A protein surface that mixes exposed aromatic and aliphatic side chains with charged and polar ones asks a binder to cover the former without stranding the latter away from water or a partner. Here that surface belongs to the peptidase M22 glycoprotease from Geobacteraceae, and the binder is a 120-residue nanobody. All structures and binding effects below are computed, not measured.

Target sequence: MICLCIETAAARVGIALTSDGRLLAESLLDAPGGRQNALLMPELQRLLDQNNLTTSRIDLFACATGPGSFTGVRTGIAATQGLALAAGKPCTAVSTLAMLAMNLPHAAWPVCPMLDARKNEVYTGLYRTDEHATQLTQDCVTAPADFLQRLNGPTIFVGDGALRYQALIRQTMGQNALFAPLSHQLIRPSSGCLLAEAALQNGTAVPPELLLPTYLRLSEAELSRQQKI

Starting nanobody: QVQLVESGGGLVQAGGSLRLSCAASGFTSDGYDMAWYRQAPGKQRELVAAILYYGRKVYADFVKGRFTISRGNAKNTVYLQMNSLSVEDTAVYYCATAVEGEGGSIWIYWGQGTQVTVSS

The predicted pose of the binder on its target:
């Protein structure tokens, strides 16, 4: 089984190819200013060529559908859907935060991925990790101080939001604040392939026609708040 | 400033049809997703259909081919053609769009809603 993951929800182009769970290629390109659209397809083609693959050989398409930048999420979904429709293959929507949490598989403590959402807010949630990432809380956008009040015990922080608010996190949580190493701070699209294969086996992969941005799917909490996702 | 105005709701007999319209204004680009949601009495608001900025259409499972979302010839107009209506389709229907707000947050803007009532 060959899986492709596209992650463009953060200010990067992330692409990974796996074969039967083994990493074939992974690429992370900085894409400031919304350049994901210009960089994605050339880099994908380069990786496919280097592995003697075409898009027709891909069996499963994974996409980070959010949270993340509006432009970045839309770019990744449009590309993933187009490729999957042309290949006639299933898709998996993957949480950007779940992918980031998987930088720390089998963690001894809950993992709190945090992405900078600007204006003193973060996209965040709490996860238990083993071979996969399991939500302990729903993904949200909030002030970091407000989310930290909900945490009870040692927690491992990861992501650019955790780095930005490191002083606040340490001040609030003291010895309960643990941080992933600096080398583990970027979202790995290879984790998207892992999560997507698990979703396929669990029957939660979807036809490409049903691939939808997270910001158009409303949770019960978000239905009570009409302003932010 | 984004503004959404729904129209076309009303009373219809089961098996009948309605066409809802949503007029949107205040967009600074042509790259907006548009969606229809509904809220029945005592239920939570739910997605009915969406049309993404590149033209792809998504429908909730309960639609079962009965509804069609489309963009009109006039820009920033979206329609929901509803056929084979049943009593379970009775709800307030809302037009919505997602935009990037200040600071990079994503905001959902809602219209006022239009009532659809299906009589048996």
């Amino acid at each position: 089984m060959i899986c492709l993951c596209i992650e463009t929800a953060a200010a990067r182009v992330g692409i990974a190819l796996t074969s039967d769970g083994r990493l074939l290629a992974e690429s992370l390109l900085d894409a400031p200013g919304g350049r994901q659209n210009a960089l994605l397809m050339p880099e994908l083609q380069r990786l496919l060529d280097q592995n003697n693959l075409t898009t027709s050989r891909i069996d499963l398409f994974a996409c980070a559908t959010g949270p993340g930048s509006f432009t970045g999420v839309r770019t990744g979904i449009a590309a993933t859907q187009g490729l999957a429709l042309a290949a006639g293959k299933p898709c998996t929507a993957v949480s950007t935060l779940a992918m980031l949490a998987m930088n720390l598989p089998h963690a001894a403590w809950p993992v709190c991925p945090m992405l900078d959402a600007r204006k003193n807010e973060v996209y965040t949630g709490l996860y238990r990790t083993d071979e996969h990432a399991t939500q302990l809380t729903q993904d949200c956008v909030t002030a970091p101080a407000d989310f930290l009040q909900r945490l009870n015990g040692p927690t491992i922080f990861v992501g650019d939001g955790a780095l930005r608010y490191q002083a606040l996190i340490r001040q609030t949580m003291g010895q309960n604040a643990l941080f992933a190493p600096l080398s583990h701070q970027l979202i790995r699209p290879s984790s998207g392939c892992l999560l997507a294969e698990a979703a396929l086996q669990n029957g939660t992969a979807v036809p490409p026609e049903l691939l939808l941005p997270t910001y158009l799917r409303l949770s019960e909490a978000e239905l009570s708040r009409q302003q932010k996702i | 400033q984004v503004q959404l105005v729904e129209s076309g709701g009303g009373l219809v007999q089961a098996g009948g049809s309605l066409r809802l319209s949503c007029a949107a204004s205040g967009f600074t680009s042509d790259g907006y997703d548009m969606a229809w949601y509904r809220q029945a009495p005592g239920k939570q608001r739910e997605l009915v259909a969406a049309i993404l900025y590149y033209g792809r259409k998504v429908y909730a499972d309960f639609v079962k081919g009965r509804f069609t979302i489309s963009r009109g010839n006039a820009k920033n107009t979206v329609y929901l053609q509803m056929n084979s209506l049943s009593v379970e389709d009775t709800a307030v229907y809302y037009c919505a769009t997602a935009v990037e707000g200040e600071g990079g947050s994503i905001w959902i803007y809602w219209g006022q809603g239009t009532q659809v009532t299906v009589s048996s």

Numbering is sequential along each chain, not by an antibody scheme, and all mutations are in the binder.

## Round 1: R56Y/E100Y

Tyrosines replace R56 in CDR2 and E100 in CDR3. The starting design has no reliable placement on the target, so neither old residue has known partners. Carrying R56Y/E100Y, the binder forms a weaker predicted interaction than the start. The variant cannot be placed reliably either, so contacts offer no explanation.

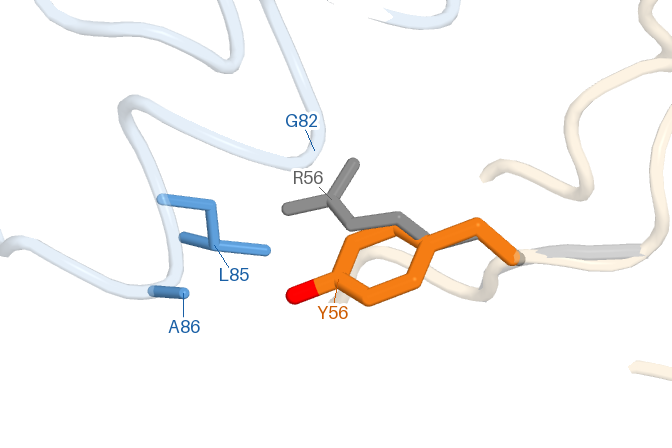
R56Y near target G82, L85 and A86, with the old binder laid onto the new pose, the old side chain gray, the new one orange and target residues blue. The close-ups each come from a single predicted structure, whose polar contacts are dashed; some don't hold up in repeat predictions, and the text doesn't count them.

## Round 2: L52W/I106L

Again from the start, L52W enlarges a CDR2 side chain and I106L shifts a branch point in CDR3. According to the prediction, this variant binds worse. Its binding mode is unresolved, and the loss cannot be assigned to either mutation.

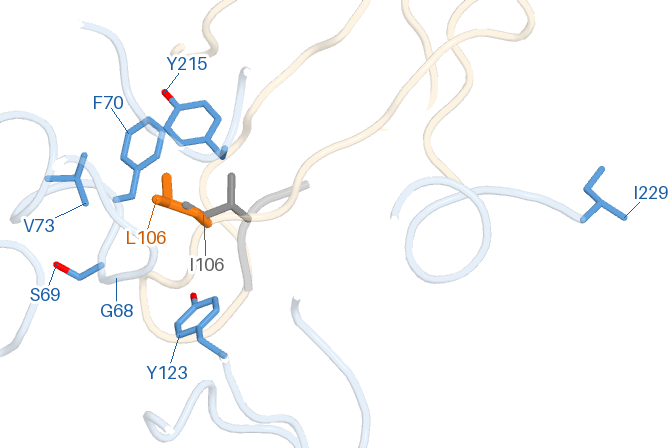
I106L with target residues including S69, F70 and Y215.

## Round 3: A50W/V99M

A50 in CDR2 and V99 in CDR3, whose contacts are unknown, become larger nonpolar residues. Given A50W/V99M, the model expects diminished binding. The added bulk yields no defined interface, and the starting design is retained.

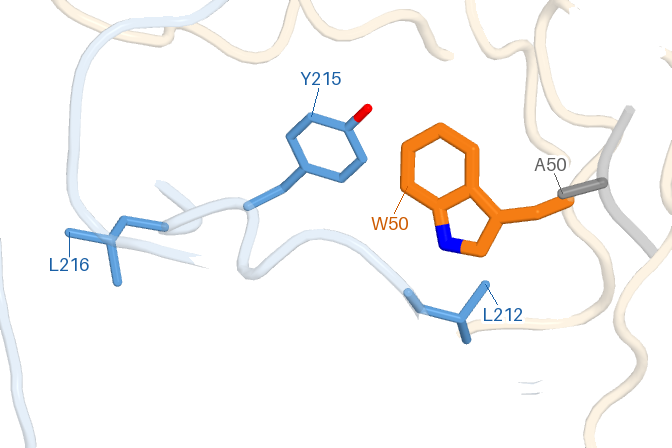
A50W with target L212, Y215 and L216.

## Round 4: Y53L/I106F

CDR2 loses an aromatic ring and CDR3 gains one. If Y53L/I106F is made, the binder is predicted to bind worse than the start. Its position on the target remains uncertain, as does the cause.

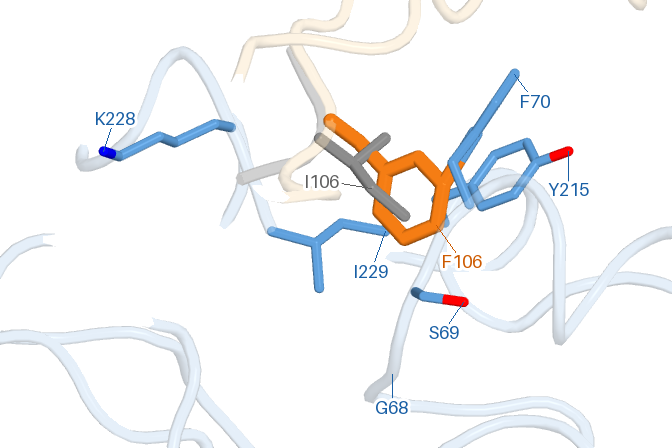
I106F with target residues including F70, Y215 and I229.

## Round 5: A98M/E100L

Both mutations make CDR3 more hydrophobic, and the second removes a negative charge. With A98M/E100L, the modelled interaction is weaker than that of the start. No dependable contacts emerge to explain why, and the pair is dropped.

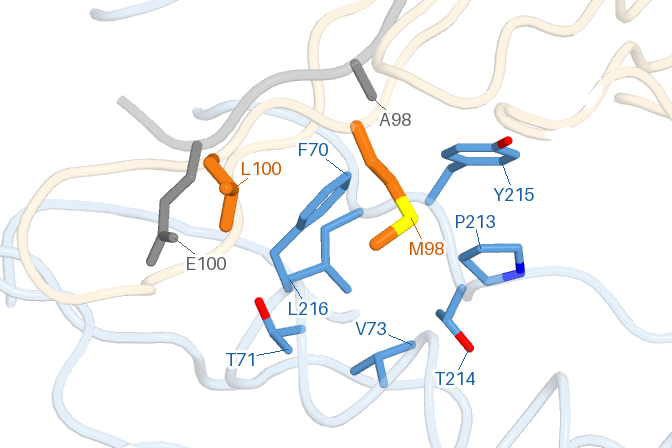
A98M/E100L with target residues including F70, T71 and Y215.

## Round 6: R56I/K57I

Isoleucines replace neighbouring positive residues in CDR2 of the starting design. The R56I/K57I variant is predicted to bind better and becomes the best design so far.

The binder now adopts a well-defined position. Its I56 rests against target A78 and Q81, while I57 only grazes target Q81 and E209. A compact nonpolar side chain plausibly suits this uncharged stretch of helix better than arginine does, although the two mutations are not tested separately.

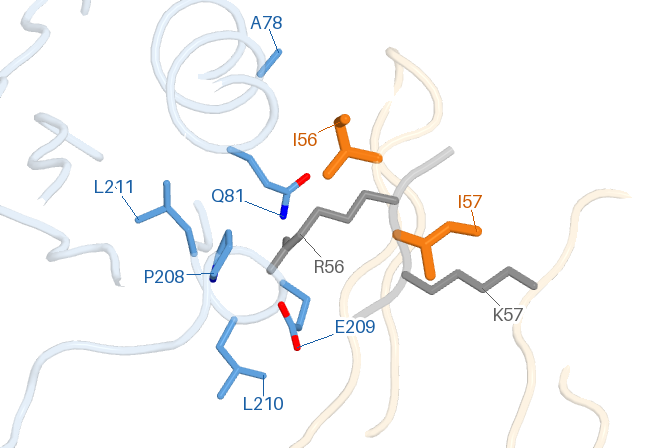
R56I/K57I with target residues including A78, Q81 and E209.

## Round 7: S105R/I106A

In CDR3, S105 hydrogen-bonds to target E121, and I106 lies against target F70 and Y215. Given S105R/I106A, the model expects improved binding, and both are kept.

Binder R105 forms a salt bridge with E121, despite the nearby positive charge of target R225. A106 still touches both rings, and binder G104 gains a backbone-to-backbone hydrogen bond with F70, while binder D33 loses its packing against Y215. The charge pair may drive the gain, or alanine may let the loop settle closer.

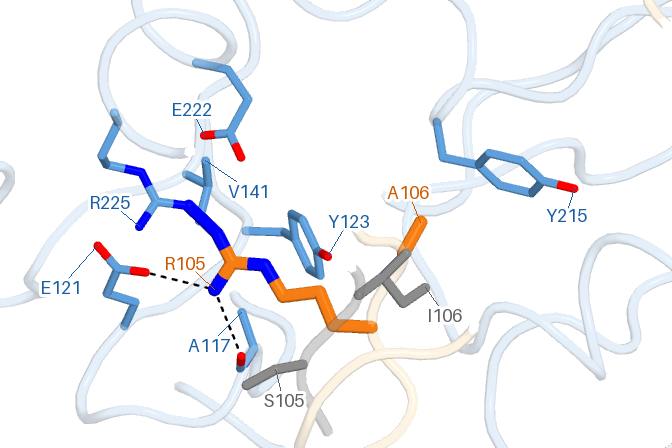
S105R/I106A with target residues including E121, Y215 and R225, the old binder laid onto the new pose.

## Round 8: V58R/E100T

V58 in CDR2 contacts target L212, and E100 in CDR3 lies on target F70. If V58R/E100T is made, predicted binding is far worse, and the pair is discarded.

The complex no longer has a reliable geometry. A long, charged arginine may fit poorly against L212, and threonine may be too short to cover F70. Either could be responsible.

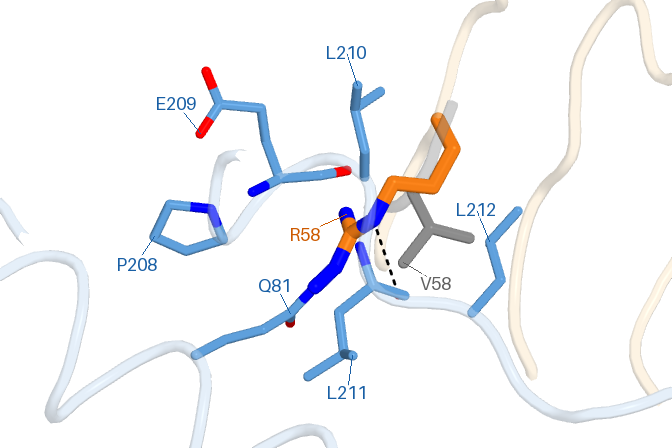
V58R with target residues including Q81, E209 and L212.

## Round 9: V58A

The same valine, next to target L212, is now shortened. Carrying V58A, the binder forms a stronger computed interaction than the best design so far, and replaces it.

A58 keeps the L212 contact. Binder Y54 gains packing and a hydrogen bond with target Q81, and binder I56 exchanges target A78 for L85. Binder L47 and A98 lose contact with target L212 and F70, respectively. The smaller side chain probably lets CDR2 reseat against the helix bearing Q81.

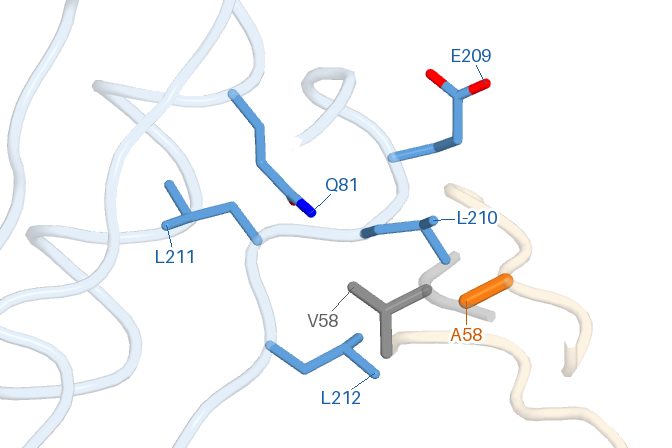
V58A with target residues including Q81 and L212.

## Round 10: S29F/G31D

In CDR1, S29 has no persistent partner, and the G31 backbone hydrogen-bonds to target R74. According to the prediction, the S29F/G31D variant binds better, so it is carried forward.

F29 also lacks a steady contact, and D31 keeps the backbone bond. Binder Y32 newly meets target F70. Replacing glycine may stiffen the loop, and a negative charge may suit the vicinity of R74, but no salt bridge appears and neither mutation can be credited alone.

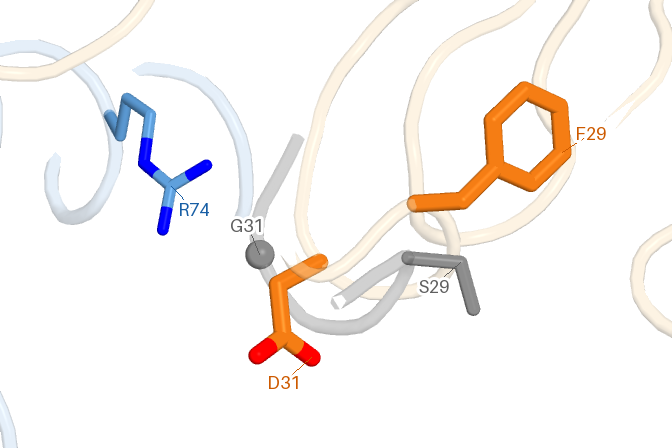
S29F/G31D with target R74.

## Round 11: Y54T/I108F

Y54 in CDR2 covers target A78 and Q81 and hydrogen-bonds to the latter, while I108 in CDR3 touches target Y215. Given Y54T/I108F, expected binding is essentially unaltered, and the pair is not adopted.

T54 only brushes the helix and lacks the hydrogen bond, whereas F108 reaches target L223 and Q226. A loss at one position may offset a gain at the other.

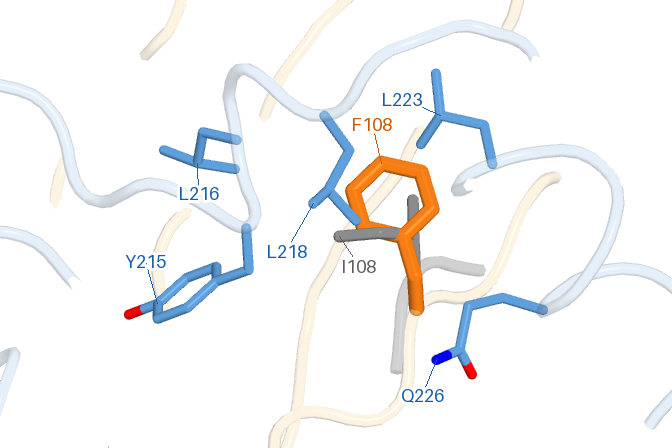
I108F with target residues including Y215, L223 and Q226.

## Round 12: L52I/V99D

L52 in CDR2 sits against target L212, and V99 in CDR3 skims target F70. With L52I/V99D, the binder is predicted to bind far worse than the best design so far, which stands.

The variant has no dependable placement. Aspartate may be costly to shield from water beside an aromatic ring, or isoleucine's branching may spoil the fit at L212.

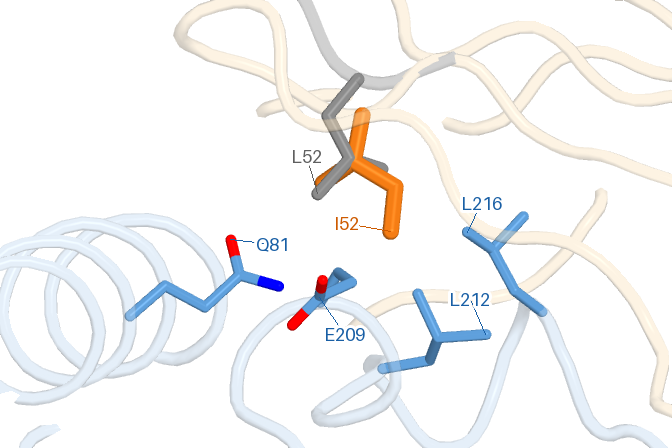
L52I with target residues including L212 and L216, the variant laid onto the earlier design's pose.

## Round 13: Y59F

Y59 in CDR2, in marginal contact with target L210, loses its hydroxyl. Carrying Y59F, the binder forms a modelled interaction that roughly matches that of the best design so far, and tyrosine stays.

F59 remains marginal, which suggests that the hydroxyl contributes little. Binder W107 loses contact with target Q226 and K228 at no evident cost.

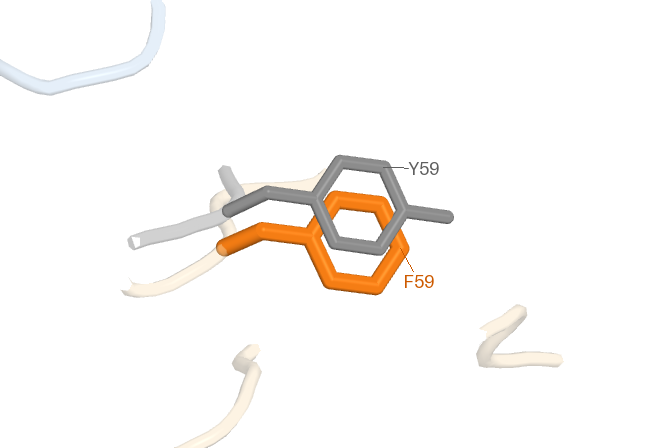
Y59F, with no target residue close enough to be drawn.

## Round 14: Y59L

Leucine replaces the same tyrosine at the edge of target L210. According to the prediction, the Y59L variant binds about equally well, and it is not retained.

L59 again only grazes L210, so this position appears tolerant. A salt bridge forms between binder E102 and target K119 without a clear benefit.

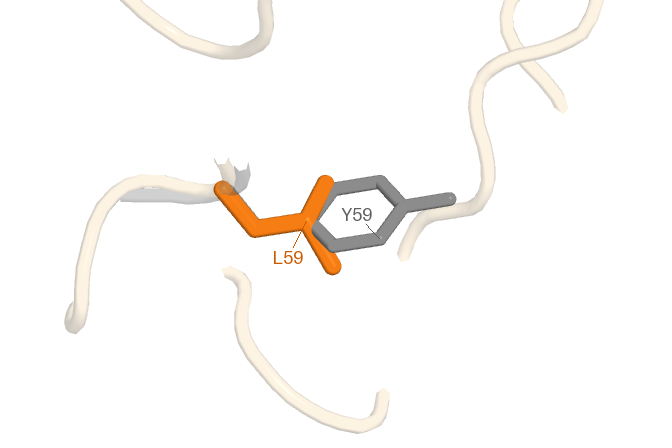
Y59L, with no target residue near enough to show.

## Final design and site preferences

The best design overall carries S29F/G31D/R56I/K57I/V58A/S105R/I106A. It has a confidently modelled interface and is predicted to bind far better than the start.

Final sequence: QVQLVESGGGLVQAGGSLRLSCAASGFTFDDYDMAWYRQAPGKQRELVAAILYYGIIAYADFVKGRFTISRGNAKNTVYLQMNSLSVEDTAVYYCATAVEGEGGRAWIYWGQGTQVTVSS

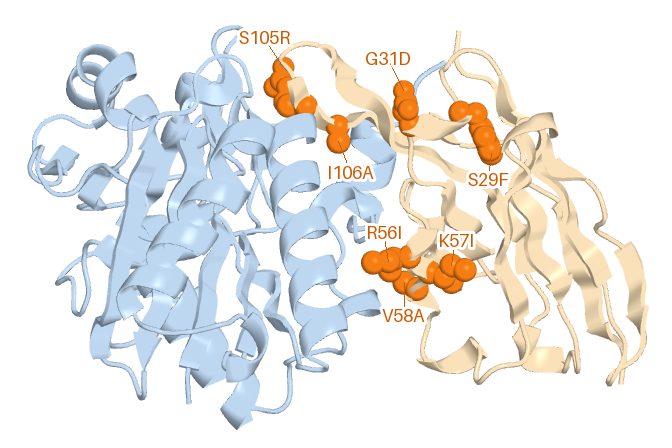
The final complex, with the target pale blue, the binder pale orange and side chains that differ from the start as orange spheres.

The predictions favor close coverage of target F70 and Y215, supplied by binder Y32, A98, E100, A106 and I108 and supported by the G104 backbone hydrogen bond. They favor alanine at 106 together with arginine at 105, which pairs with target E121. In CDR2, they favor nonpolar residues at 56 and 57, with I56 joining Y54 on the helix around target Q81, and a small side chain at 58, which shares target L212 with binder L52. Only V58A is shown to help on its own.

In CDR1, D31 is favored together with F29 and maintains the backbone bond to target R74. The binder's framework extends the interface through Y37, Q44 and W110, while position 59 accepts phenylalanine or leucine.

The predictions argue against new charges facing target L212 or F70, since both large losses include one. Added bulk at binder positions 50, 52, 98, 99 or 106 and replacement of E100 also accompany weaker predicted binding. These cautions all rest on paired mutations and remain inferences.